# Side-chain edits in a minibinder against a Thoeris anti-defense 2-like protein

The binder covered a mixed surface on a bacterial Thoeris anti-defense 2-like domain-containing protein. Strands, loops and a helical segment of the target presented leucines and aromatic rings alongside polar side chains and an arginine. The binder was a 68-residue minibinder with three helices.

Target sequence: MKEYIGVKLIKAEPMNLIDAEEKLQKKIKPGNEPGYLVVYQDGYMSWSPKEQFKEAYRETDGMTFGFAIEAAKQGFKIARAGWNGKGMFVVLMDALKLPAHSSQEPGAKVNDRTAKYIGEDTPLESQPYFAMWTAQGKWQPGWLASQADMLAEDWRIVS

Starting binder sequence: SDEALSSDEEQDQLVAAMLLQDFYQNNPGDPEFRRLMDQLAAAQNRGEFRRAAELAEQAMELRERLQQ

Computed backbone of the complex, before any changes:
């Protein structure tokens, strides 16, 4: 058997089994026990026993770095709680692709400063990159995660 | 504008980051350059973005000297 590890964003609310069976209009199993109604991103709903739910999920305001990075890949804004009140967040940006400085095509192209480094005839083709929105309302491309950032468990998804 | 970086400013900052990271990978032993890059990362982590920009500029200048 191959091993898998998963990261899944869901919504959930506490709900005992009998109430969940009523809401879902189906029998799940005999008896009653505490658990969670789970709503998946595609709208599918299920019910999970309490202990199984707690093993599989945590709230999105206390994530590890790995969970935060996966959220950023899905287009969410991520931030540290330790950046407290500064309005800063990080996003994953698409690759920047621009024609060479020498290009005659209309539109944006490699500027003269960049051409000094890569040459007049070289197009710019970046990889996707992380960028930080700063407290001053400015964009900082090329965000560098520190060791503290990578080891932190206070990552959150922000609006 | 007053809002976000222009496309031109974003290009400049991204290119600087790419060049610094490339140089760092190929020249990991220079202690002054390593110190600047560590300070740059720390400044970003603290939200000190004016200082981060100053440190990036210093790192770019040092990179140019070390490539001579």
């Amino acid at each position: 058997m191959k091993e898998y590890i998963g990261v899944k964003l869901i919504k959930a609310e506490p709900m005992n089994l009998i109430d969940a069976e009523e809401k879902l209009q189906k029998k799940i199993k005999p008896g009653n026990e505490p658990g969670y109604l789970v709503v998946y991103q595609d709208g599918y709903m299920s019910w999970s026993p309490k202990e199984q739910f707690k093993e599989a999920y945590r709230e999105t305001d206390g994530m590890t770095f790995g969970f935060a990075i996966e959220a950023a890949k899905q287009g969410f804004k991520i931030a540290r709680a330790g950046w407290n009140g500064k309005g800063m967040f990080v996003v994953l940006m698409d690759a920047l692709k621009l024609p060479a400085h020498s290009s005659q095509e209309p539109g944006a192209k490699v500027n003269d400063r960049t051409a000094k480094y890569i040459g007049e005839d070289t197009p710019l083709e970046s990889q996707p990159y992380f960028a930080m929105w700063t407290a001053q309302g400015k964009w900082q491309p090329g965000w560098l995660a520190s060791q503290a950032d990578m080891l932190a468990e206070d990552w959150r998804i922000v609006s | 504008s007053d809002e976000a970086l222009s496309s031109d400013e974003e290009q400049d900052q991204l290119v600087a980051a790419m060049l610094l990271q490339d140089f760092y990978q190929n020249n990991p032993g220079d202690p002054e350059f390593r110190r600047l890059m560590d300070q740059l990362a720390a400044a970003q982590n603290r939200g000190e973005f004016r200082r981060a920009a100053e440190l990036a500029e210093q790192a770019m200048e040092l990179r140019e000297r070390l490539q001579q």

In binder helix 1, Asp8 and Asp12 formed salt bridges with target Arg113, and Gln11 hydrogen-bonded to target Asn111 and Thr114. Binder Leu14, Val15, Met18 and Leu19 supplied nonpolar contacts. Helix 2 lay against target Leu144, while helix 3 reached target Met132, Thr134, Gln140 and Tyr117.

All structures, and all gains, losses and ties in binding, were computed rather than measured. Each mutant was made from, and compared with, the best design so far, called the template.

## 1. D38E

D38E left predicted binding about the same and was not kept. Binder Asp38, in helix 2, had no stable contact with the target, so a longer acid probably had little to change. The mutant's placement was uncertain.

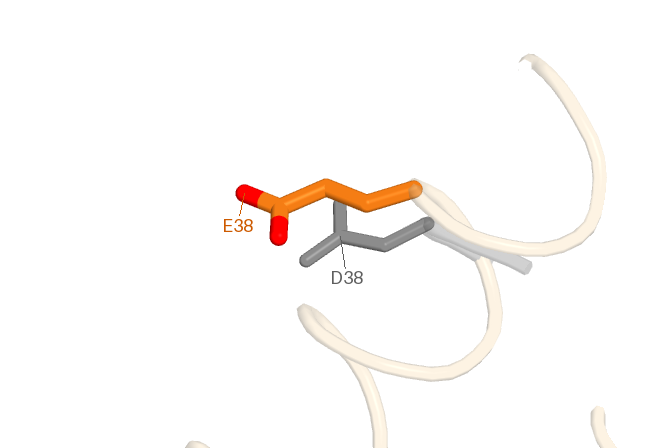
The D38E site, with the old side chain in gray and the new in orange; target residues, blue in close-ups, are too distant to appear. These views use one predicted model apiece and draw its polar contacts as dashes; the description keeps to bonds found in a majority of the models.

## 2. F49L

With F49L, the modelled interaction was essentially unchanged, and the template was retained. Phe49 of binder helix 3 had rested on target Met132, Thr134 and Gln140, whereas leucine met Gln136. New packing elsewhere, on target Gly142 and Leu144, may have offset the loss of the ring.

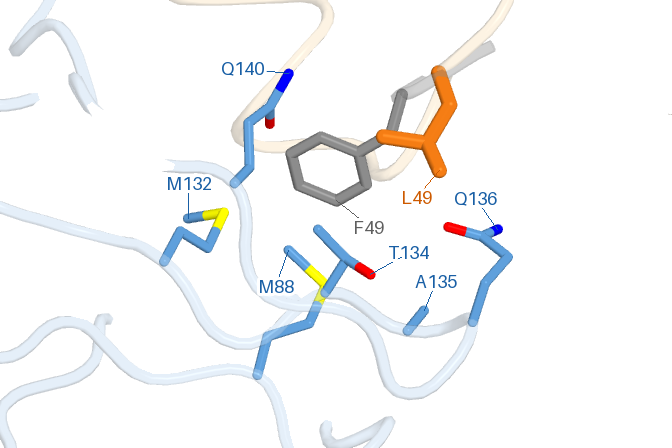
F49L beside target Met132, Thr134, Gln136 and Gln140.

## 3. Q44M

The Q44M mutant was predicted to bind more weakly and was discarded. Gln44 of binder helix 2 had hydrogen-bonded to the backbone of target Leu144. Methionine has no side-chain amide to do this, a plausible cause, although the mutant could not be positioned reliably.

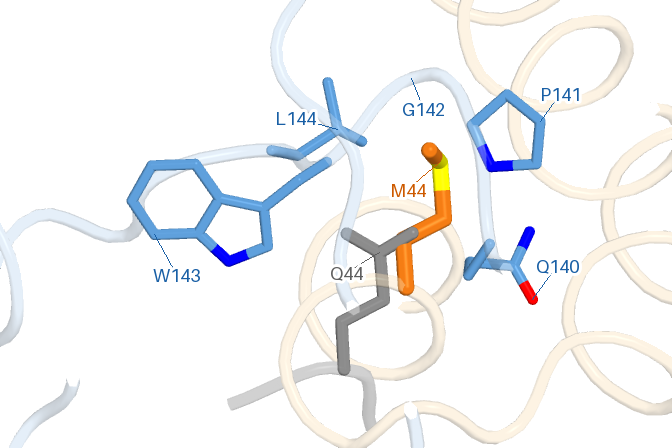
Q44M laid onto the template's pose, with target Gln140 through Leu144.

## 4. A17V and L40I

Together, A17V and L40I strengthened the modelled interaction, and this mutant became the template. Ala17 of binder helix 1 had only grazed target Gly142, whereas valine packed against both Gly142 and Leu144. In helix 2, Ile40 preserved leucine's contact with target Leu144. Binder Glu10 also gained a hydrogen bond and packing with target Trp139, and binder Gln13 settled against target Gln140. Fuller nonpolar packing may explain the gain, but neither edit was tested alone.

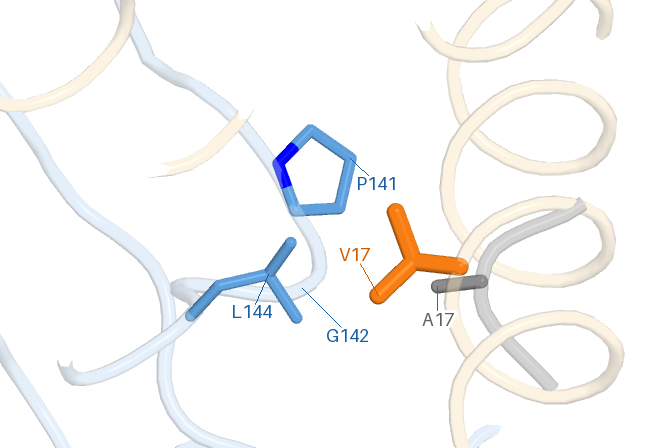
A17V with target Pro141, Gly142 and Leu144.

## 5. N45R and R63W

The combination of N45R and R63W was expected to hurt binding and was dropped. Asn45 of binder helix 2 had touched target Trp83 and hydrogen-bonded to Asp149, while Arg63 of helix 3 had just brushed target Tyr117. Either larger side chain might have fitted poorly, but their effects could not be separated, and the bound arrangement was unclear.

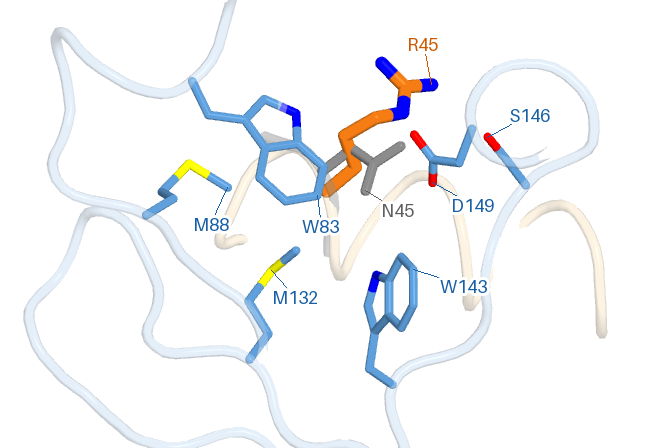
N45R near target Trp83, Trp143, Ser146 and Asp149.

## 6. Q11K

Q11K weakened the modelled interaction and was rejected. Binder Gln11 had nestled against target Leu98, Val110 and Asn111, with hydrogen bonds to Thr114 and the backbone of Lys109 and Asn111. An amide both donates and accepts hydrogen bonds, whereas lysine only donates and carries a charge. That mismatch was a likely cause, though no dependable mutant structure emerged.

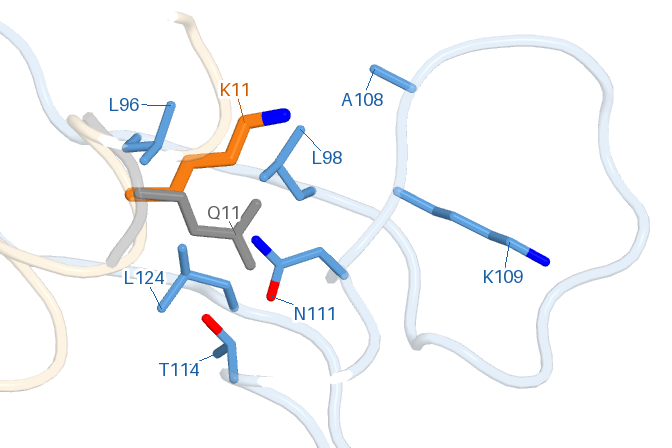
Q11K among target Leu98, Lys109, Asn111 and Thr114.

## 7. M60A

The M60A mutant was predicted to bind much more weakly, so methionine stayed. Met60 of binder helix 3 had lain against target Tyr117. Shortening it to alanine probably removed packing on that ring or loosened the binder itself; the mutant model was too uncertain to distinguish these possibilities.

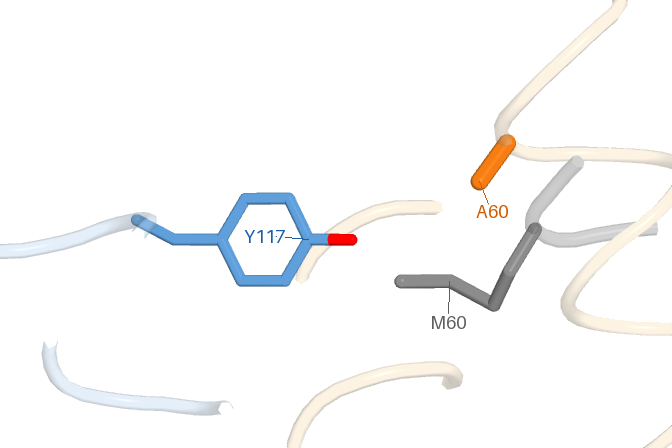
M60A and target Tyr117.

## 8. Q13M

Q13M gave a mutant predicted to bind more tightly, which became the template. Gln13 of binder helix 1 had packed against target Gln140 and Pro141. Methionine kept only the Gln140 contact, and binder Met18 lost touch with target Tyr129. A nonpolar side chain may have suited a position where glutamine was no longer hydrogen-bonding to the target, but the contacts alone did not explain the gain.

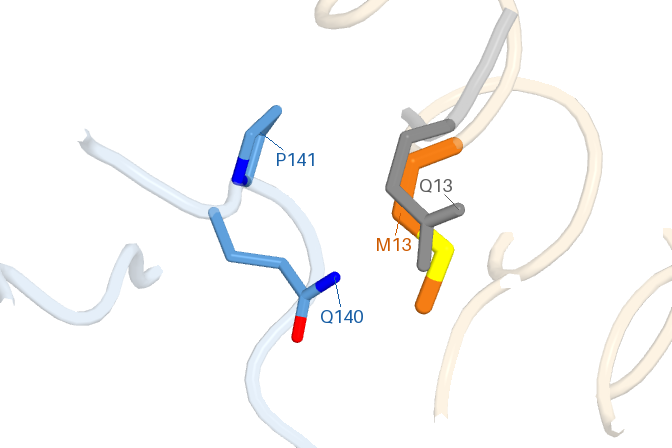
Q13M beside target Gln140 and Pro141.

## 9. L5I and A41I

The modelled interaction got weaker with L5I and A41I, and neither was kept. Binder residue 5, in a loop, moved from target Trp139 to Tyr129 and Pro141. In helix 2, residue 41 added target Ser146 to its Leu144 contact. However, binder Ile40 left target Leu144, and hydrogen bonds from binder Asp8 to target Asn111 and binder Gln44 to target Gln140 disappeared. These losses may have outweighed the new packing.

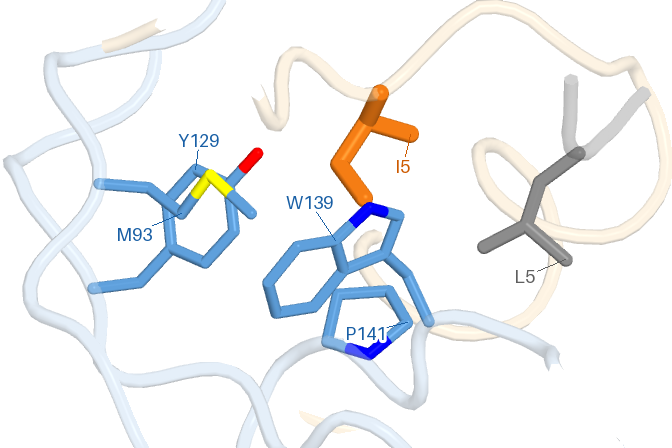
L5I with target Met93, Tyr129, Trp139 and Pro141, the old binder laid onto the new pose.

## 10. Q11D and I40Q

Pairing Q11D with I40Q was expected to hurt binding severely, and the template stood. No reliable complex was obtained. Aspartate, shorter and charged, may have failed to reproduce binder Gln11's hydrogen bonds, while I40Q put a polar group where isoleucine had met target Leu144. Either edit or both could have been responsible.

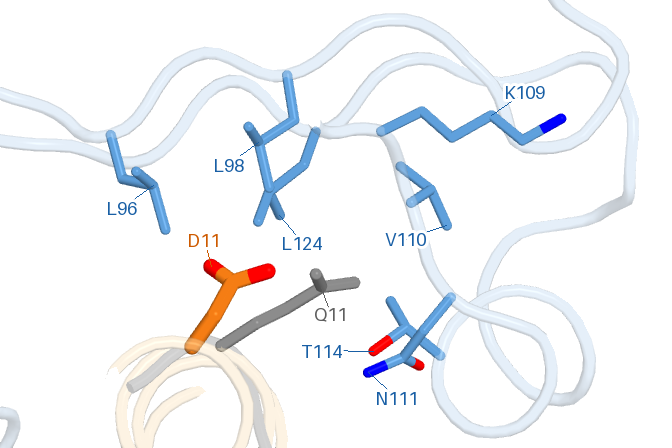
Q11D laid onto the template's pose, near target Leu98, Lys109, Val110, Asn111 and Thr114.

## 11. F49M

F49M made the modelled interaction far weaker and was discarded. Binder Phe49 had covered target Met132, Thr134 and Gln140, with a backbone hydrogen bond to Gln140. Methionine touched only Thr134 and Lys138. Binder Met13 and Gln44 also lost their contacts with target Gln140, and binder Asp8 its bond to target Asn111. New contacts from binder Ala41 and Asn45 apparently did not compensate. Since leucine had been tolerated in an earlier template, losing aromaticity was unlikely to be the whole explanation.

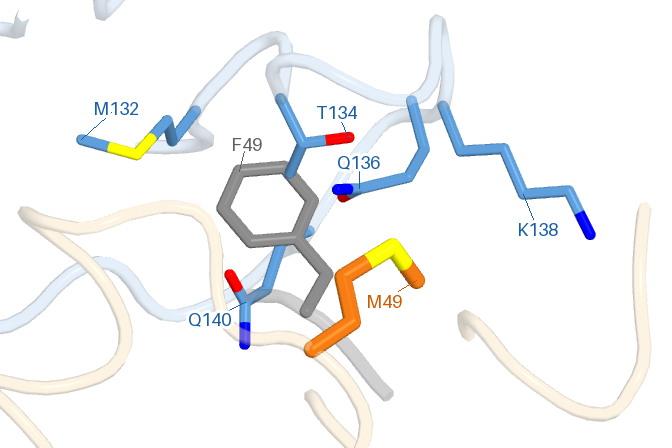
F49M with target Met132, Thr134, Lys138 and Gln140.

## 12. Q11K

On the template carrying Met13, Q11K was predicted to bind much more weakly and was again rejected. The mutant's position remained unresolved, but the result supported the inference that lysine could not replace glutamine's bonds to target Lys109, Asn111 and Thr114.

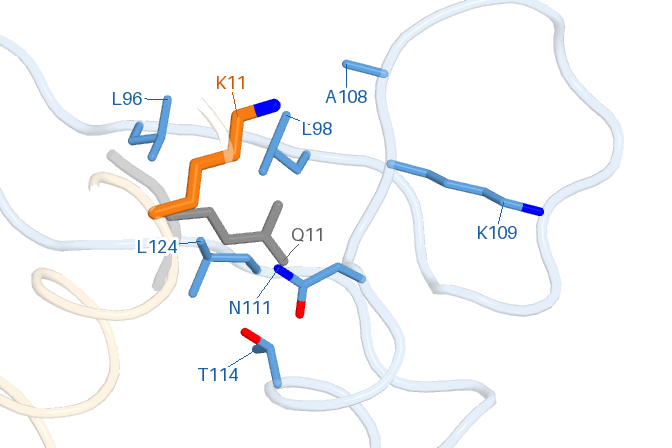
Q11K near target Leu96, Leu98, Lys109, Asn111 and Thr114.

## 13. A52E

A52E was expected to hurt binding greatly and was not adopted. Ala52 of binder helix 3 had made only marginal contact with target Gln140. There may have been too little room or water there for a long, charged side chain, although the mutant could not be placed well enough to check.

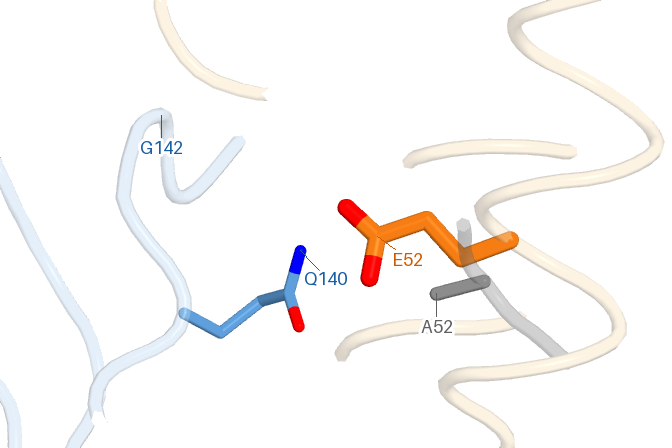
A52E beside target Gln140 and Gly142.

## 14. V15Y and A41L

A much weaker modelled interaction followed V15Y and A41L, and both were dropped. Binder Val15 had sat against target Thr114 and Leu124, and binder Ala41 against target Leu144. Both edits added bulk at existing contacts, suggesting crowding, but the paired change and uncertain geometry left the cause open.

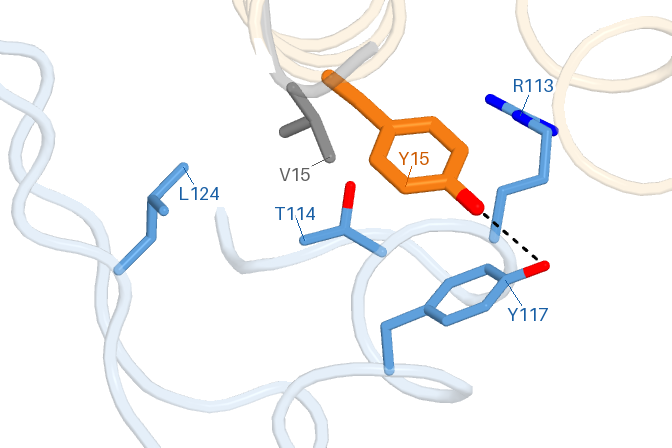
V15Y among target Arg113, Thr114, Tyr117 and Leu124.

## 15. E64N

The E64N mutant was predicted to bind far more weakly and was set aside. Glu64 of binder helix 3 had hydrogen-bonded to target Tyr117. Without a trustworthy complex, it was unclear what asparagine did there; its low preference for helices offered one possible explanation.

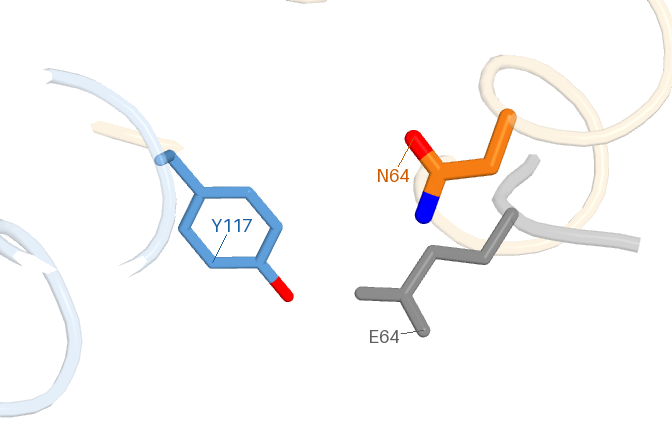
E64N with target Tyr117.

## 16. Q44M

Made on the current template, Q44M greatly weakened the modelled interaction and was not kept. Binder Gln44 had hydrogen-bonded to target Gln140 and the backbone of Gly142 and Leu144, while leaning on Trp143. Methionine packed against Gly142 and Trp143 but made none of those bonds. Target Gln140 also lost its packing with binder Met13 and its bond to the backbone of binder Phe49. Nonpolar contact seemed a poor substitute for the amide.

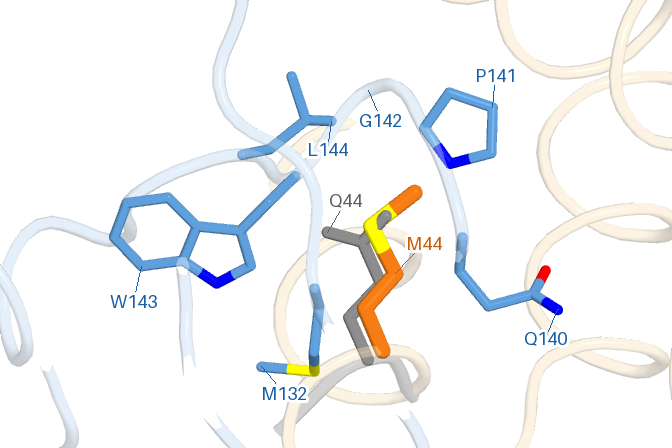
Q44M alongside target Met132 and Gln140 through Leu144.

## 17. E64W

E64W was expected neither to help nor to hurt, and the template remained. Tryptophan made no lasting target contact, so the bond to target Tyr117 vanished, while binder Asn45 gained packing on target Trp83. That bond therefore appeared dispensable, and its loss alone could not account for the E64N result.

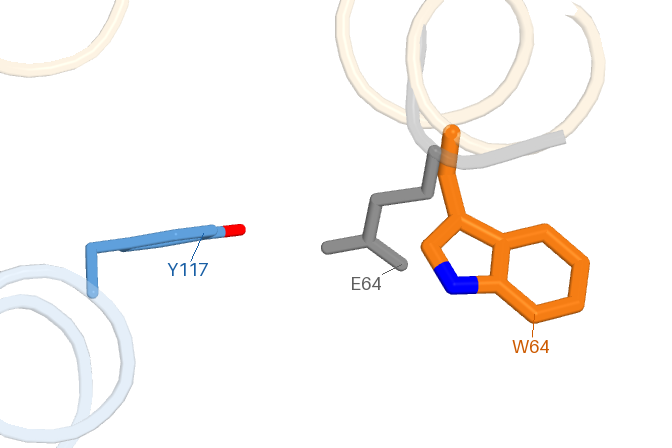
E64W next to target Tyr117.

## 18. E10G

With E10G, the binder was predicted to bind much more tightly, and the edit was kept. Glu10 of binder helix 1 had hydrogen-bonded to target Tyr129 and rested on Pro141, whereas glycine only skimmed Trp139 and Pro141. In the binder's N-terminal loop, Ala4 now met target Lys138, and the Leu5 backbone bonded to target Gln140. Binder Ala41 also reached target Ser146. Meanwhile, binder Met13 lost target Gln140, and binder Val15 lost target Thr114 and Leu124. Removing the side chain may have let the binder settle differently, with a benefit that outweighed glycine's usual cost in a helix.

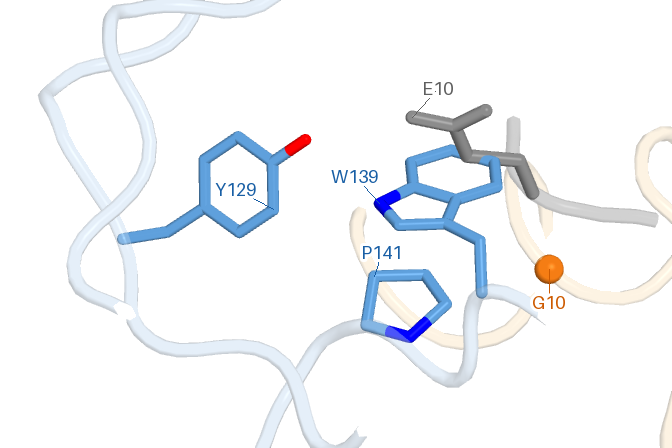
E10G with target Tyr129, Trp139 and Pro141.

## The final design and the target's preferences

The best design was mutant 18, which carried E10G, Q13M, A17V and L40I. It was predicted to bind much more tightly than the starting binder, and its interface was modelled with confidence.

Final binder sequence: SDEALSSDEGQDMLVAVMLLQDFYQNNPGDPEFRRLMDQIAAAQNRGEFRRAAELAEQAMELRERLQQ

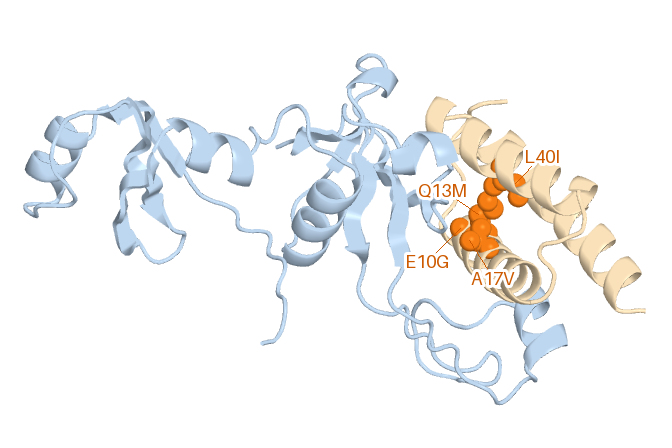
The final complex, with the target in pale blue, the binder in pale orange and side chains that differ from the start as orange spheres.

The predictions favored glutamine at binder positions 11 and 44, where the amides bonded to the target's backbone at Lys109 and Asn111, and at Gly142 and Leu144, respectively. Binder Asp8 and Asp12 paired with target Arg113, and binder Asn45 bonded to target Trp143 and Asp149, although none of these three was edited alone.

Nonpolar side chains carried much of the remaining interface. Binder Val17, Met37, Ile40 and Ala41 clustered around target Leu144, binder Leu14 lay on target Leu96, Tyr129 and Pro141, and binder Phe49 covered target Met88, Met132 and Gln140. The predictions also favored glycine at binder position 10 and methionine at 13 and 60, though none made a substantial target contact in the final model.

On the same computed evidence, the binder edits to avoid were lysine at 11, methionine at 44 or 49, glutamate at 52, alanine at 60 and asparagine at 64. Aspartate at 11, glutamine at 40 and extra bulk at 15, 41 or 45 were suspect, but appeared only in paired edits.